The target is a lipoprotein SmpA/OmlA domain-containing protein from Alphaproteobacteria.

Target sequence: MTAIRHRRPMFAALALAASLALAGCLHEDSKAEIVKKAEQATTKAELRAALGEPKTLNKVGPLEEWVYEASDGVVRFPILGDRVGPVVTGEKTKN

Starting antibody Fv, with heavy and light chains each numbered sequentially: VH: EVQLVESGGGLVQPGGSLRLSCAASGFTSLIYIANWVRQAPGKGLEWVGQIINLDKEGTTHYAESVKGRFTISRDDSKNSLYLQMNSLKTEDTAVYYCARAFVDSGPDVYWGQGTTVTVSS VL: DIVMTQTPLSLSVTPGQPASISCKSSQSVVDSDGDTYLNWVLQKPGQSPQRLIYEASNRDSGVPDRFSGSGSGTDFTLKISRVEAEDVGVYYCMQELITATFGQGTKLEIK

Predicted starting complex, target first:
Amino acid sequence: MTAIRHRRPMFAALALAASLALAGCLHEDSKAEIVKKAEQATTKAELRAALGEPKTLNKVGPLEEWVYEASDGVVRFPILGDRVGPVVTGEKTKN
Amino acid sequence: EVQLVESGGGLVQPGGSLRLSCAASGFTSLIYIANWVRQAPGKGLEWVGQIINLDKEGTTHYAESVKGRFTISRDDSKNSLYLQMNSLKTEDTAVYYCARAFVDSGPDVYWGQGTTVTVSS
Amino acid sequence: DIVMTQTPLSLSVTPGQPASISCKSSQSVVDSDGDTYLNWVLQKPGQSPQRLIYEASNRDSGVPDRFSGSGSGTDFTLKISRVEAEDVGVYYCMQELITATFGQGTKLEIK
């Protein structure tokens, strides 16, 4: 997602959600909730089905990093080829 | 811009060991994939192994022909990768290349100039 | 283990004429998201390998547009629309979906 540099309209679904955000009450999953939702995903398609588009997608060759923002930090999914690797959680970056 | 330099090649007897280095200079990232690729004299390219570095964690994979004998490691403070080669055989004789791709340098893959390993008695 | 098979293994071309190289993989090199992990690599005489094409059809920076890649699934093709003398070398297809595997190489010569 981030350095959203390469690819896709990553925010079509987000544009719809932004319309609904007039209510100001969108739920943002915690790191734990994101990890739980993704625990059965082993491929990119399964991860996208479980979590939707990442906020940031970085890619070089077969290596990808999908970053999701959580209410209490970030959740990063390393991906090699099509295999989703061990999830990494962290703090939100300052910026 | 980004440059890779392999070193550490040389002549060694069967059963011996060598350590190859691949040093990167220029802007680089700690999120990367790197492959060691070799080419025996008169032959095609053969994949040897890879390291995938994801922030603070890395994984390695090896071709069956070298598994158990070769080990890839890194020293991130020197922006360097190493190929430790033990129990060398004459069929390990080749030019060894390091190829690296960094997640935040675009789609480019960088190759070193190669370093020659000769295993003979 | 994904086996990559190239044809032909050797190709002799008159300058200005087209060339085509086929690569077949023993299993799909396309991931569940539809991304293809097929590269074309050129090694010119006396030089290190260099990538020409990534993800089946994308040219690397600085690669002339006479080079084009196509294909999907298990069948891939590299085409050179007009071969030039500087194009001599050995062309490899390479998959990187599961570890990495090179084809045998296709030696391109000028006649």
């Amino acid at each position: 997602m981030t350095a959203i540099r390469h690819r896709r309209p990553m925010f079509a679904a987000l544009a719809l959600a932004a319309s609904l955000a007039l209510a100001g009450c969108l739920h943002e999953d915690s790191k734990a909730e994101i990890v739980k939702k993704a625990e059965q995903a082993t491929t990119k398609a399964e991860l996208r089905a479980a979590l939707g588009e990442p906020k940031t997608l970085n890619k070089v060759g077969p290596l990808e990093e999908w970053v999701y923002e959580a209410s209490d930090g970030v959740v990063r999914f390393p991906i090699l080829g099509d295999r989703v690797g061990p999830v990494v959680t962290g703090e939100k970056t300052k910026n | 811009e980004v440059q890779l330099v392999e070193s550490g090649g040389g002549l060694v007897q069967p059963g011996g060991s060598l350590r190859l280095s691949c040093a990167a200079s220029g802007f680089t990232s700690l999120i990367y994939i790197a492959n060691w690729v070799r080419q025996a004299p008169g032959k095609g390219l053969e994949w040897v192994g890879q390291i995938i570095n994801l922030d603070k964690e890395g994984t390695t994979h090896y071709a069956e022909s070298v598994k158990g004998r070769f080990t890839i490691s890194r020293d991130d403070s020197k922006n360097s990768l190493y190929l430790q080669m033990n129990s060398l055989k004459t069929e390990d004789t080749a030019v060894y290349y390091c190829a690296r791709a960094f997640v935040d340098s675009g789609p480019d893959v960088y190759w070193g100039q190669g370093t020659t390993v000769t295993v003979s008695s | 283990d994904i086996v990559m098979t190239q044809t032909p293994l050797s190709l002799s071309v008159t300058p200005g004429q087209p060339a085509s190289i086929s690569c077949k993989s023993s299993q799909s090199v396309v991931d569940s998201d539809g991304d293809t992990y097929l590269n074309w690599v050129l090694q010119k005489p006396g030089q290190s390998p260099q990538r020409l094409i990534y993800e089946a059809s994308n040219r690397d920076s600085g690669v002339p547009d006479r080079f084009s890649g196509s294909g999907s699934g298990t069948d891939f093709t590299l085409k050179i629309s007009r071969v030039e003398a500087e194009d001599v070398g050995v062309y490899y297809c390479m998959q990187e979906l599961i570890t990495a595997t090179f084809g045998q190489g296709t030696k391109l010569e000028i006649k």

Every structure and binding outcome described here comes from computation rather than measurement.

The first trial makes two replacements in the starting design, which serves as the reference: light Asp33 to Ser and light Glu96 to Asp. The target is predicted to find this variant a looser partner. In the reference, light Asp33 rests against target Lys44 and forms a salt bridge with target Arg48, while light Glu96 lies against target Pro62. The variant cannot be placed reliably, so its contacts are unknown. Losing a negative charge beside two basic residues is a plausible cost.

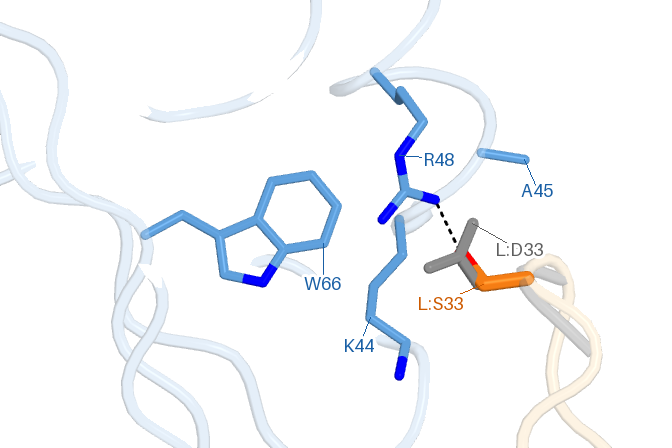
Light Asp33 to Ser, with the old side chain gray, the new one orange, and target residues including Lys44 and Arg48 blue. These views use one predicted model apiece and draw its polar contacts as dashes; only those that persist from model to model count as bonds in the text.

The second trial changes heavy Phe102 to Tyr and heavy Val103 to Ala. The predicted effect on binding is about nil, and the reference stays. Either aromatic ring only grazes target Val60. Alanine gives up valine's packing against target Asn58 and Val60, and heavy Ala101 also loses its hold on Val60, which suggests that these contacts contribute little in this pose.

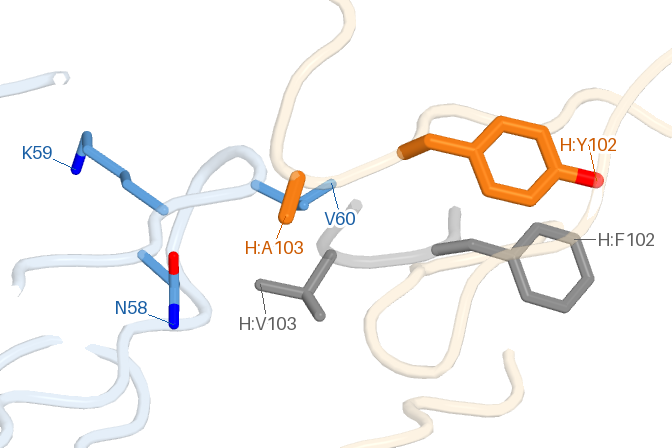
Heavy Val103 to Ala and Phe102 to Tyr, beside target Asn58, Lys59 and Val60.

Incorporating heavy Leu54 to Glu and light Asp35 to Ser, in the third trial, is expected to reduce affinity sharply. The leucine makes a nonpolar contact with target Pro78, and the aspartate pairs with target Lys44 and Lys59. No dependable pose emerges for the variant. Putting a charge on a hydrophobic contact and removing one from between lysines could each be harmful.

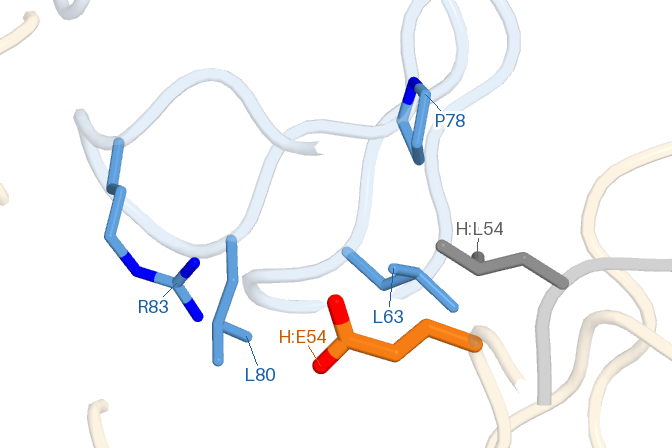
Heavy Leu54 to Glu, near target Leu63, Pro78, Leu80 and Arg83.

The fourth trial combines heavy Ile33 to Met, Phe102 to Gln and Val103 to Ala. As modelled, this is a loss for binding, and the variant's position is uncertain. Heavy Ile33 ordinarily sits against target Pro62 and Leu63, where a longer, more flexible methionine may fit less well. The alanine is tolerated in the second trial, so suspicion falls more on the other two replacements.

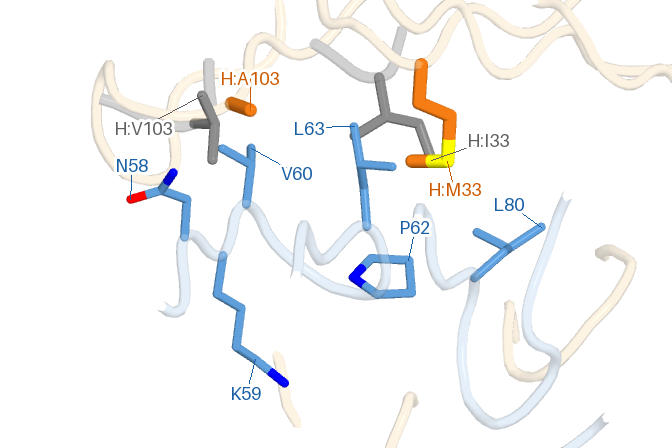
Heavy Val103 to Ala and Ile33 to Met, with target Asn58, Val60, Pro62 and Leu63.

With heavy Asp104 to Tyr and light Ser32 to His, the fifth trial gives the target a partner predicted to hold more loosely. Heavy Asp104 has no lasting contact, whereas light Ser32 hydrogen bonds to target Asp82 through both backbone and side chain. A bulkier histidine might disturb that arrangement, but there is no trustworthy pose to confirm it.

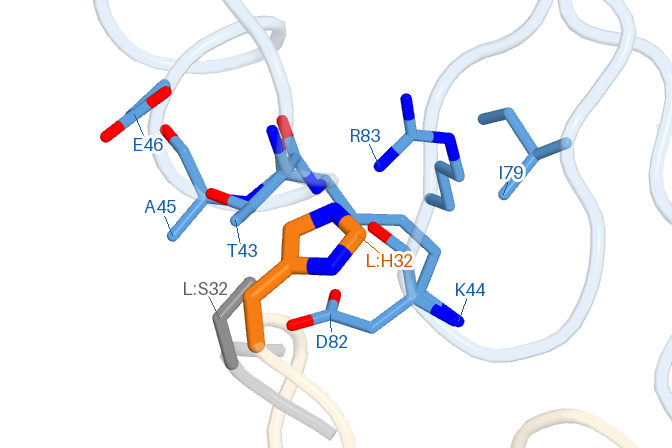
Light Ser32 to His, laid onto the reference pose near target Lys44 and Asp82.

The sixth trial changes heavy Lys56 to Arg and light Tyr37 to Leu. The computed effect on binding is strongly favorable, and this variant becomes the reference. Where the lysine has no stable contact, arginine lies against target Pro86 and hydrogen bonds to the backbone of target Val87. Leucine keeps tyrosine's packing against target Gly61 and Pro62 but surrenders its hydrogen bonds to target Lys44, Lys59, Glu64 and Gly81.

The pose also shifts. Light Asp31 gains a salt bridge with target Lys59, light Ser32 gains a hydrogen bond to target Lys44, and light Asp35 escapes the like charge of target Glu64, although heavy Val103 slips off target Val60. The smaller leucine may let the light chain settle while arginine secures the other edge, but neither can be credited alone.

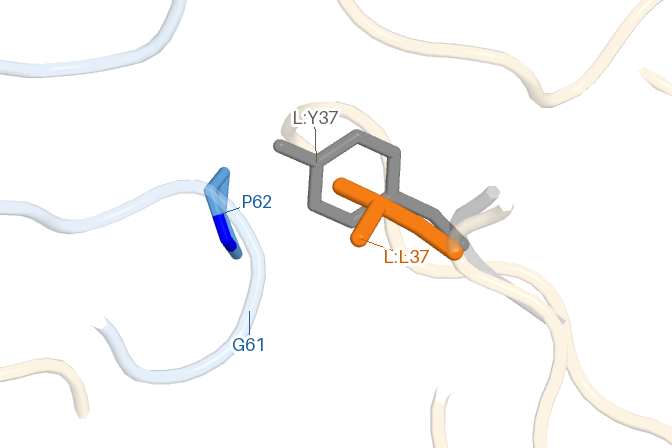
Light Tyr37 to Leu at target Gly61 and Pro62, with the earlier binder laid onto the new pose.

Incorporating heavy Asp55 to Gly, heavy Glu57 to Gly and light Glu96 to Asp, in the seventh trial, leaves predicted affinity much the same, and none is retained. The glycines forfeit a salt bridge with target Arg83 and packing against target Pro86 and Val88. The shorter acid scarcely reaches target Gly61 and Pro62. New contacts may compensate, as heavy Leu54, Arg56 and Val103 meet target Pro86, Val88 and Val60, respectively.

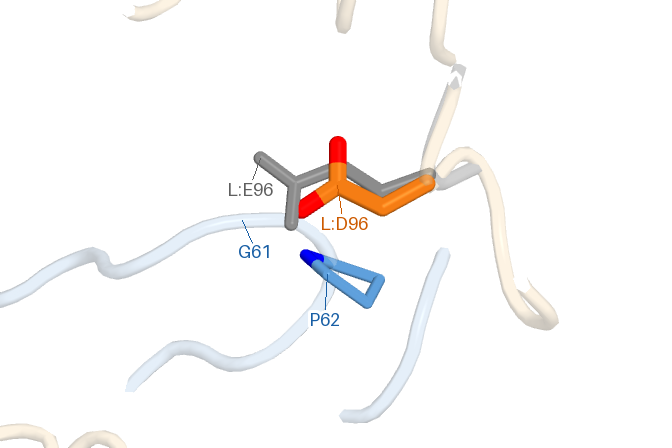
Light Glu96 to Asp, beside target Gly61 and Pro62.

The eighth trial, heavy Arg56 to Val with heavy Val103 to Arg, is modelled as a large loss for binding. Valine at heavy 56 makes neither of arginine's contacts with target Pro86 and Val87. At heavy 103, valine nestles among target Asn58, Leu63, Glu64 and Glu65, while arginine forms a salt bridge with Glu65 but also presses against the positive target Arg76. The new ion pair apparently cannot repay the repulsion and the lost contacts.

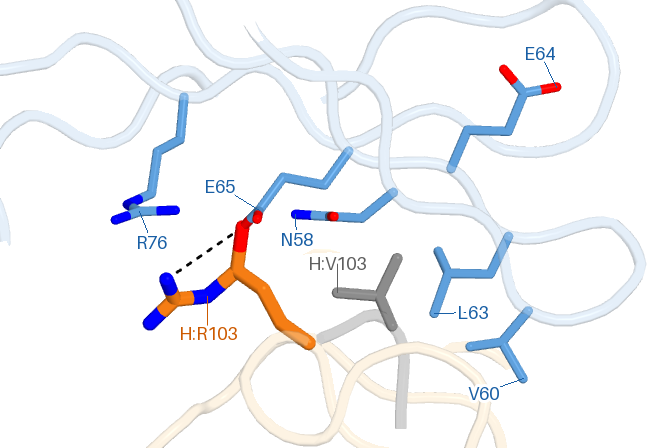
Heavy Val103 to Arg, among target Asn58, Leu63, Glu65 and Arg76.

If heavy Val103 to Tyr, heavy Pro107 to Val and light Glu96 to Ser are introduced, as in the ninth trial, the predicted result is a far looser partner. No reliable structure accompanies it. Tyrosine may be too large for the niche at heavy 103, and serine too short to reach target Gly61 and Pro62. The replaced proline only brushes target Val60, though it could help shape its own loop.

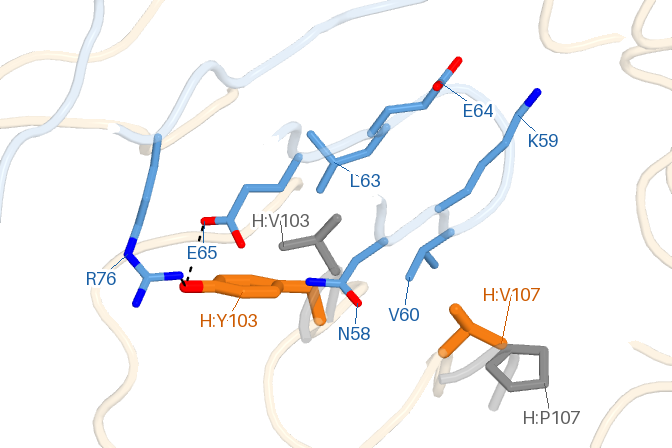
Heavy Val103 to Tyr and Pro107 to Val, near target Asn58, Val60, Leu63 and Glu65.

For the tenth trial, heavy Asp55 to Asn with heavy Val103 to Ala, the computed effect is unfavorable. Asparagine keeps the contact with target Val88 and adds hydrogen bonds to the backbone of target Pro86 and Val87. Alanine, however, retains only target Leu63 and Glu65 from valine's niche. Heavy Arg56 also leaves target Pro86, and light Ser32 and Ile98 release target Lys44 and Leu80, respectively. These scattered losses seem to outweigh the added bonds.

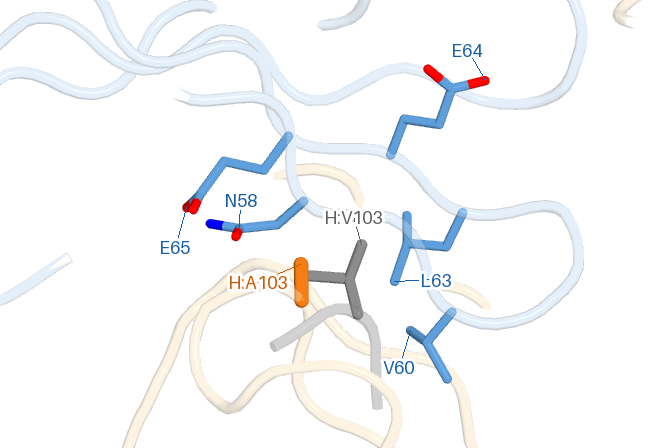
Heavy Val103 to Ala, with target Asn58, Leu63, Glu64 and Glu65.

Incorporating heavy Arg56 to Tyr and light Glu96 to Asp, in the eleventh trial, is expected to reduce affinity. Tyrosine finds no steady substitute for arginine's hold on target Pro86 and Val87, and the aspartate again only skims target Gly61 and Pro62. Since that aspartate belongs to a neutral combination in the seventh trial, the missing arginine is the likelier cause.

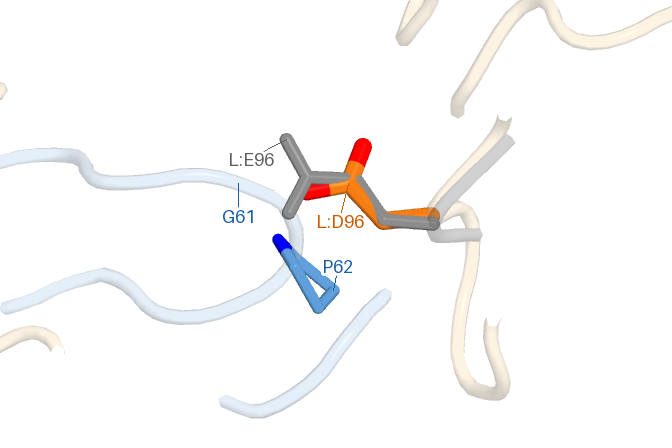
Light Glu96 to Asp, facing target Gly61 and Pro62.

The twelfth trial changes heavy Tyr32 to Arg and light Asp35 to Glu. By prediction, this is a severe loss for binding, with no well-defined pose. The tyrosine makes only glancing contact with target Leu63, while the aspartate forms a salt bridge with target Lys59. Glutamate preserves the charge, so its extra length may spoil the pairing, or the new arginine may disturb its own surroundings.

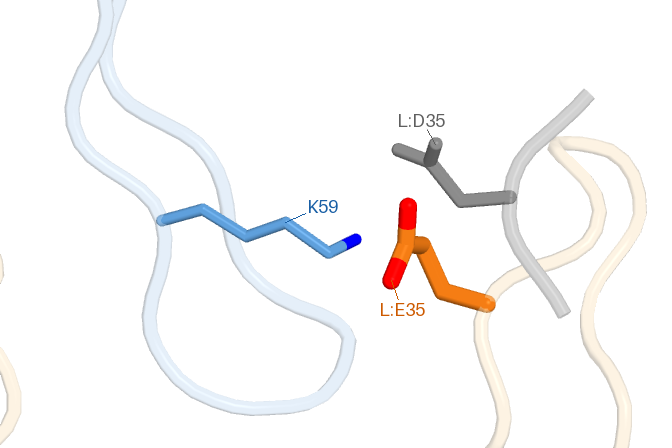
Light Asp35 to Glu, beside target Lys59.

With light Asp33 to Tyr and light Leu37 to Val, the thirteenth trial yields a partner predicted to be much looser. In the reference, light Asp33 bridges target Lys44 and Lys59, and light Leu37 covers target Gly61 and Pro62. The variant's placement is unresolved, but tyrosine cannot supply the charge, and the shorter valine may fall short of the target's turn.

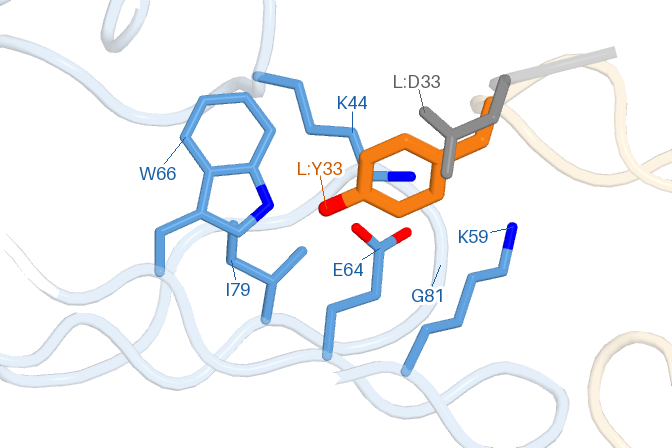
Light Asp33 to Tyr, laid onto the reference pose near target Lys44, Lys59 and Glu64.

The fourteenth trial brings together heavy Asp55 to Ala, heavy Phe102 to His and light Ser32 to His. Their computed effect is essentially null, so the reference stands. Alanine loosens the contact with target Val88, and heavy 102 remains at the fringe of target Val60. Light His32 still lies against target Asp82 but lacks serine's hydrogen bond to target Lys44. Light Asp33 also loses its salt bridge with target Lys59. The contacts do not explain why these losses cost so little.

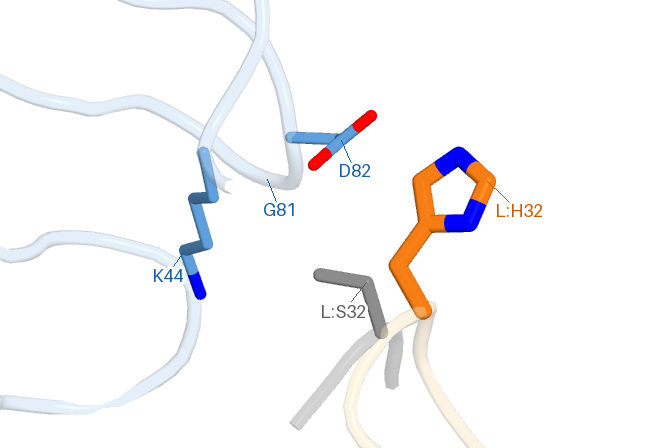
Light Ser32 to His, with target Lys44, Gly81 and Asp82.

Incorporating heavy Phe102 to Asp and heavy Pro107 to Gln, in the fifteenth trial, is predicted to boost affinity, and both pass into the reference. Aspartate, like phenylalanine, hardly meets target Val60. Glutamine hydrogen bonds to the backbone of target Lys59, which proline cannot do, and heavy Val103 regains target Val60. The new bond is an attractive explanation, though it is not isolated. The gain comes despite heavy Asp104 approaching the like-charged target Glu65.

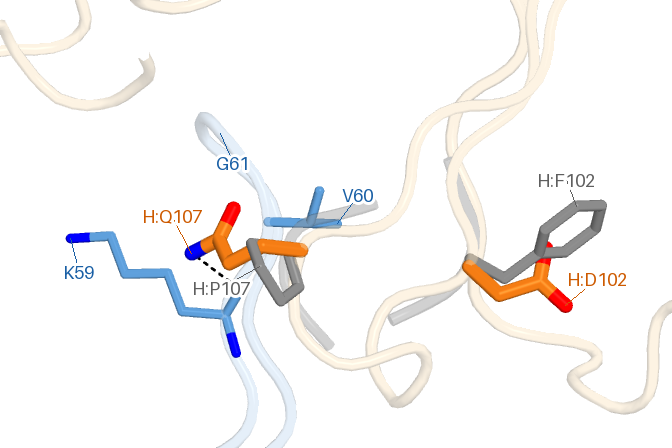
Heavy Pro107 to Gln and Phe102 to Asp, along target Lys59, Val60 and Gly61.

The sixteenth trial returns heavy Asp102 to Phe and heavy Gln107 to Pro, and adds light Leu37 to Asp. As modelled, the combination is a loss for binding. The hydrogen bond to the backbone of target Lys59 disappears, and aspartate fails to keep leucine's contact with target Gly61 and Pro62. Undoing the previous gain could suffice to explain the result, so the cost of light Asp37 itself is uncertain.

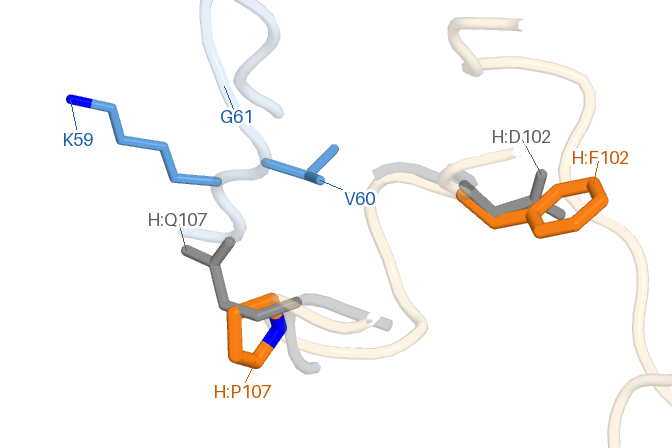
Heavy Gln107 to Pro and Asp102 to Phe, along target Lys59, Val60 and Gly61.

When heavy Leu30 to Ser, heavy Gly58 to Ala and light Glu96 to Asp are introduced in the seventeenth trial, the target is predicted to find a tighter partner, which becomes the reference. Neither heavy position has a steady target contact before or after, and the shorter acid draws back from target Gly61 and Pro62. The contacts do not account for the gain, although an effect on loop conformation is possible.

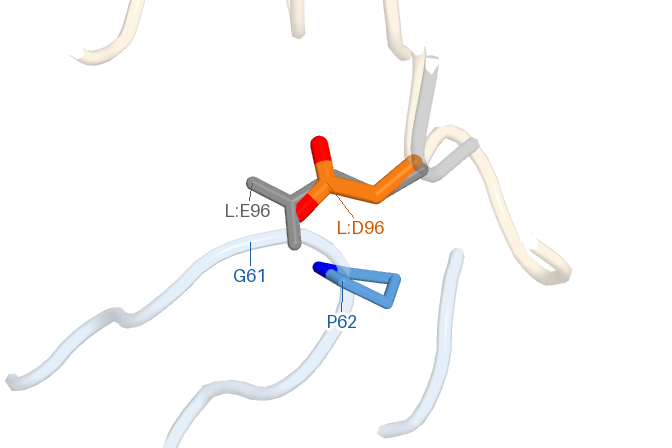
Light Glu96 to Asp, next to target Gly61 and Pro62.

This last reference is the best design overall, with predicted binding far better than at the start. It carries heavy Ser30, Arg56, Ala58, Asp102 and Gln107, together with light Leu37 and Asp96, and its interface is modelled with confidence.

Final sequence: VH: EVQLVESGGGLVQPGGSLRLSCAASGFTSSIYIANWVRQAPGKGLEWVGQIINLDREATTHYAESVKGRFTISRDDSKNSLYLQMNSLKTEDTAVYYCARADVDSGQDVYWGQGTTVTVSS VL: DIVMTQTPLSLSVTPGQPASISCKSSQSVVDSDGDTLLNWVLQKPGQSPQRLIYEASNRDSGVPDRFSGSGSGTDFTLKISRVEAEDVGVYYCMQDLITATFGQGTKLEIK

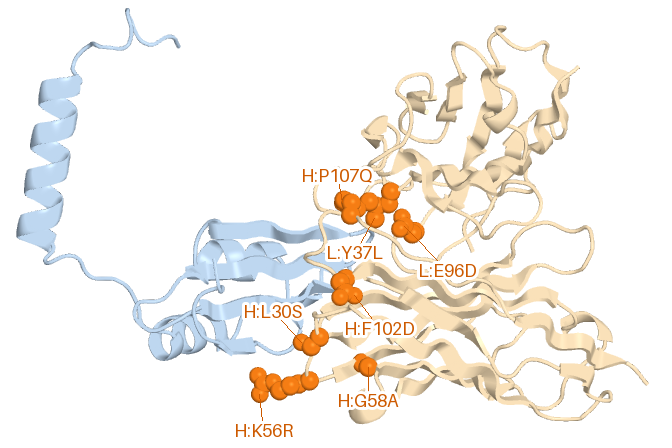
The whole final complex, with the target pale blue, the binder pale orange, and side chains that differ from the start as orange spheres.

The predictions favor a binder that meets target Lys44 and Lys59 with short acidic side chains, here light Asp31, Asp33 and Asp35. Beside them, they favor aliphatic residues over the target's turn and neighboring strands: light Leu37 at target Gly61, heavy Ile31 and Ile33 around target Pro62 and Leu63, and heavy Ile52 and Leu54 at target Leu80 and Pro78. Heavy Ala101 covers target Val60, and a medium-sized valine suits heavy 103. Long polar side chains that reach the target's backbone complete the interface, with heavy Arg56 bonding to target Val87 and heavy Gln107 to target Lys59.

The predictions argue against removing the charge at light 33 or 35, lengthening light 35, shortening light Leu37, putting an acid at heavy 54, replacing heavy Arg56, or crowding heavy 103 with a large or basic residue. Heavy 55 and 102 appear more permissive. Because every trial combines replacements, each of these preferences remains an inference.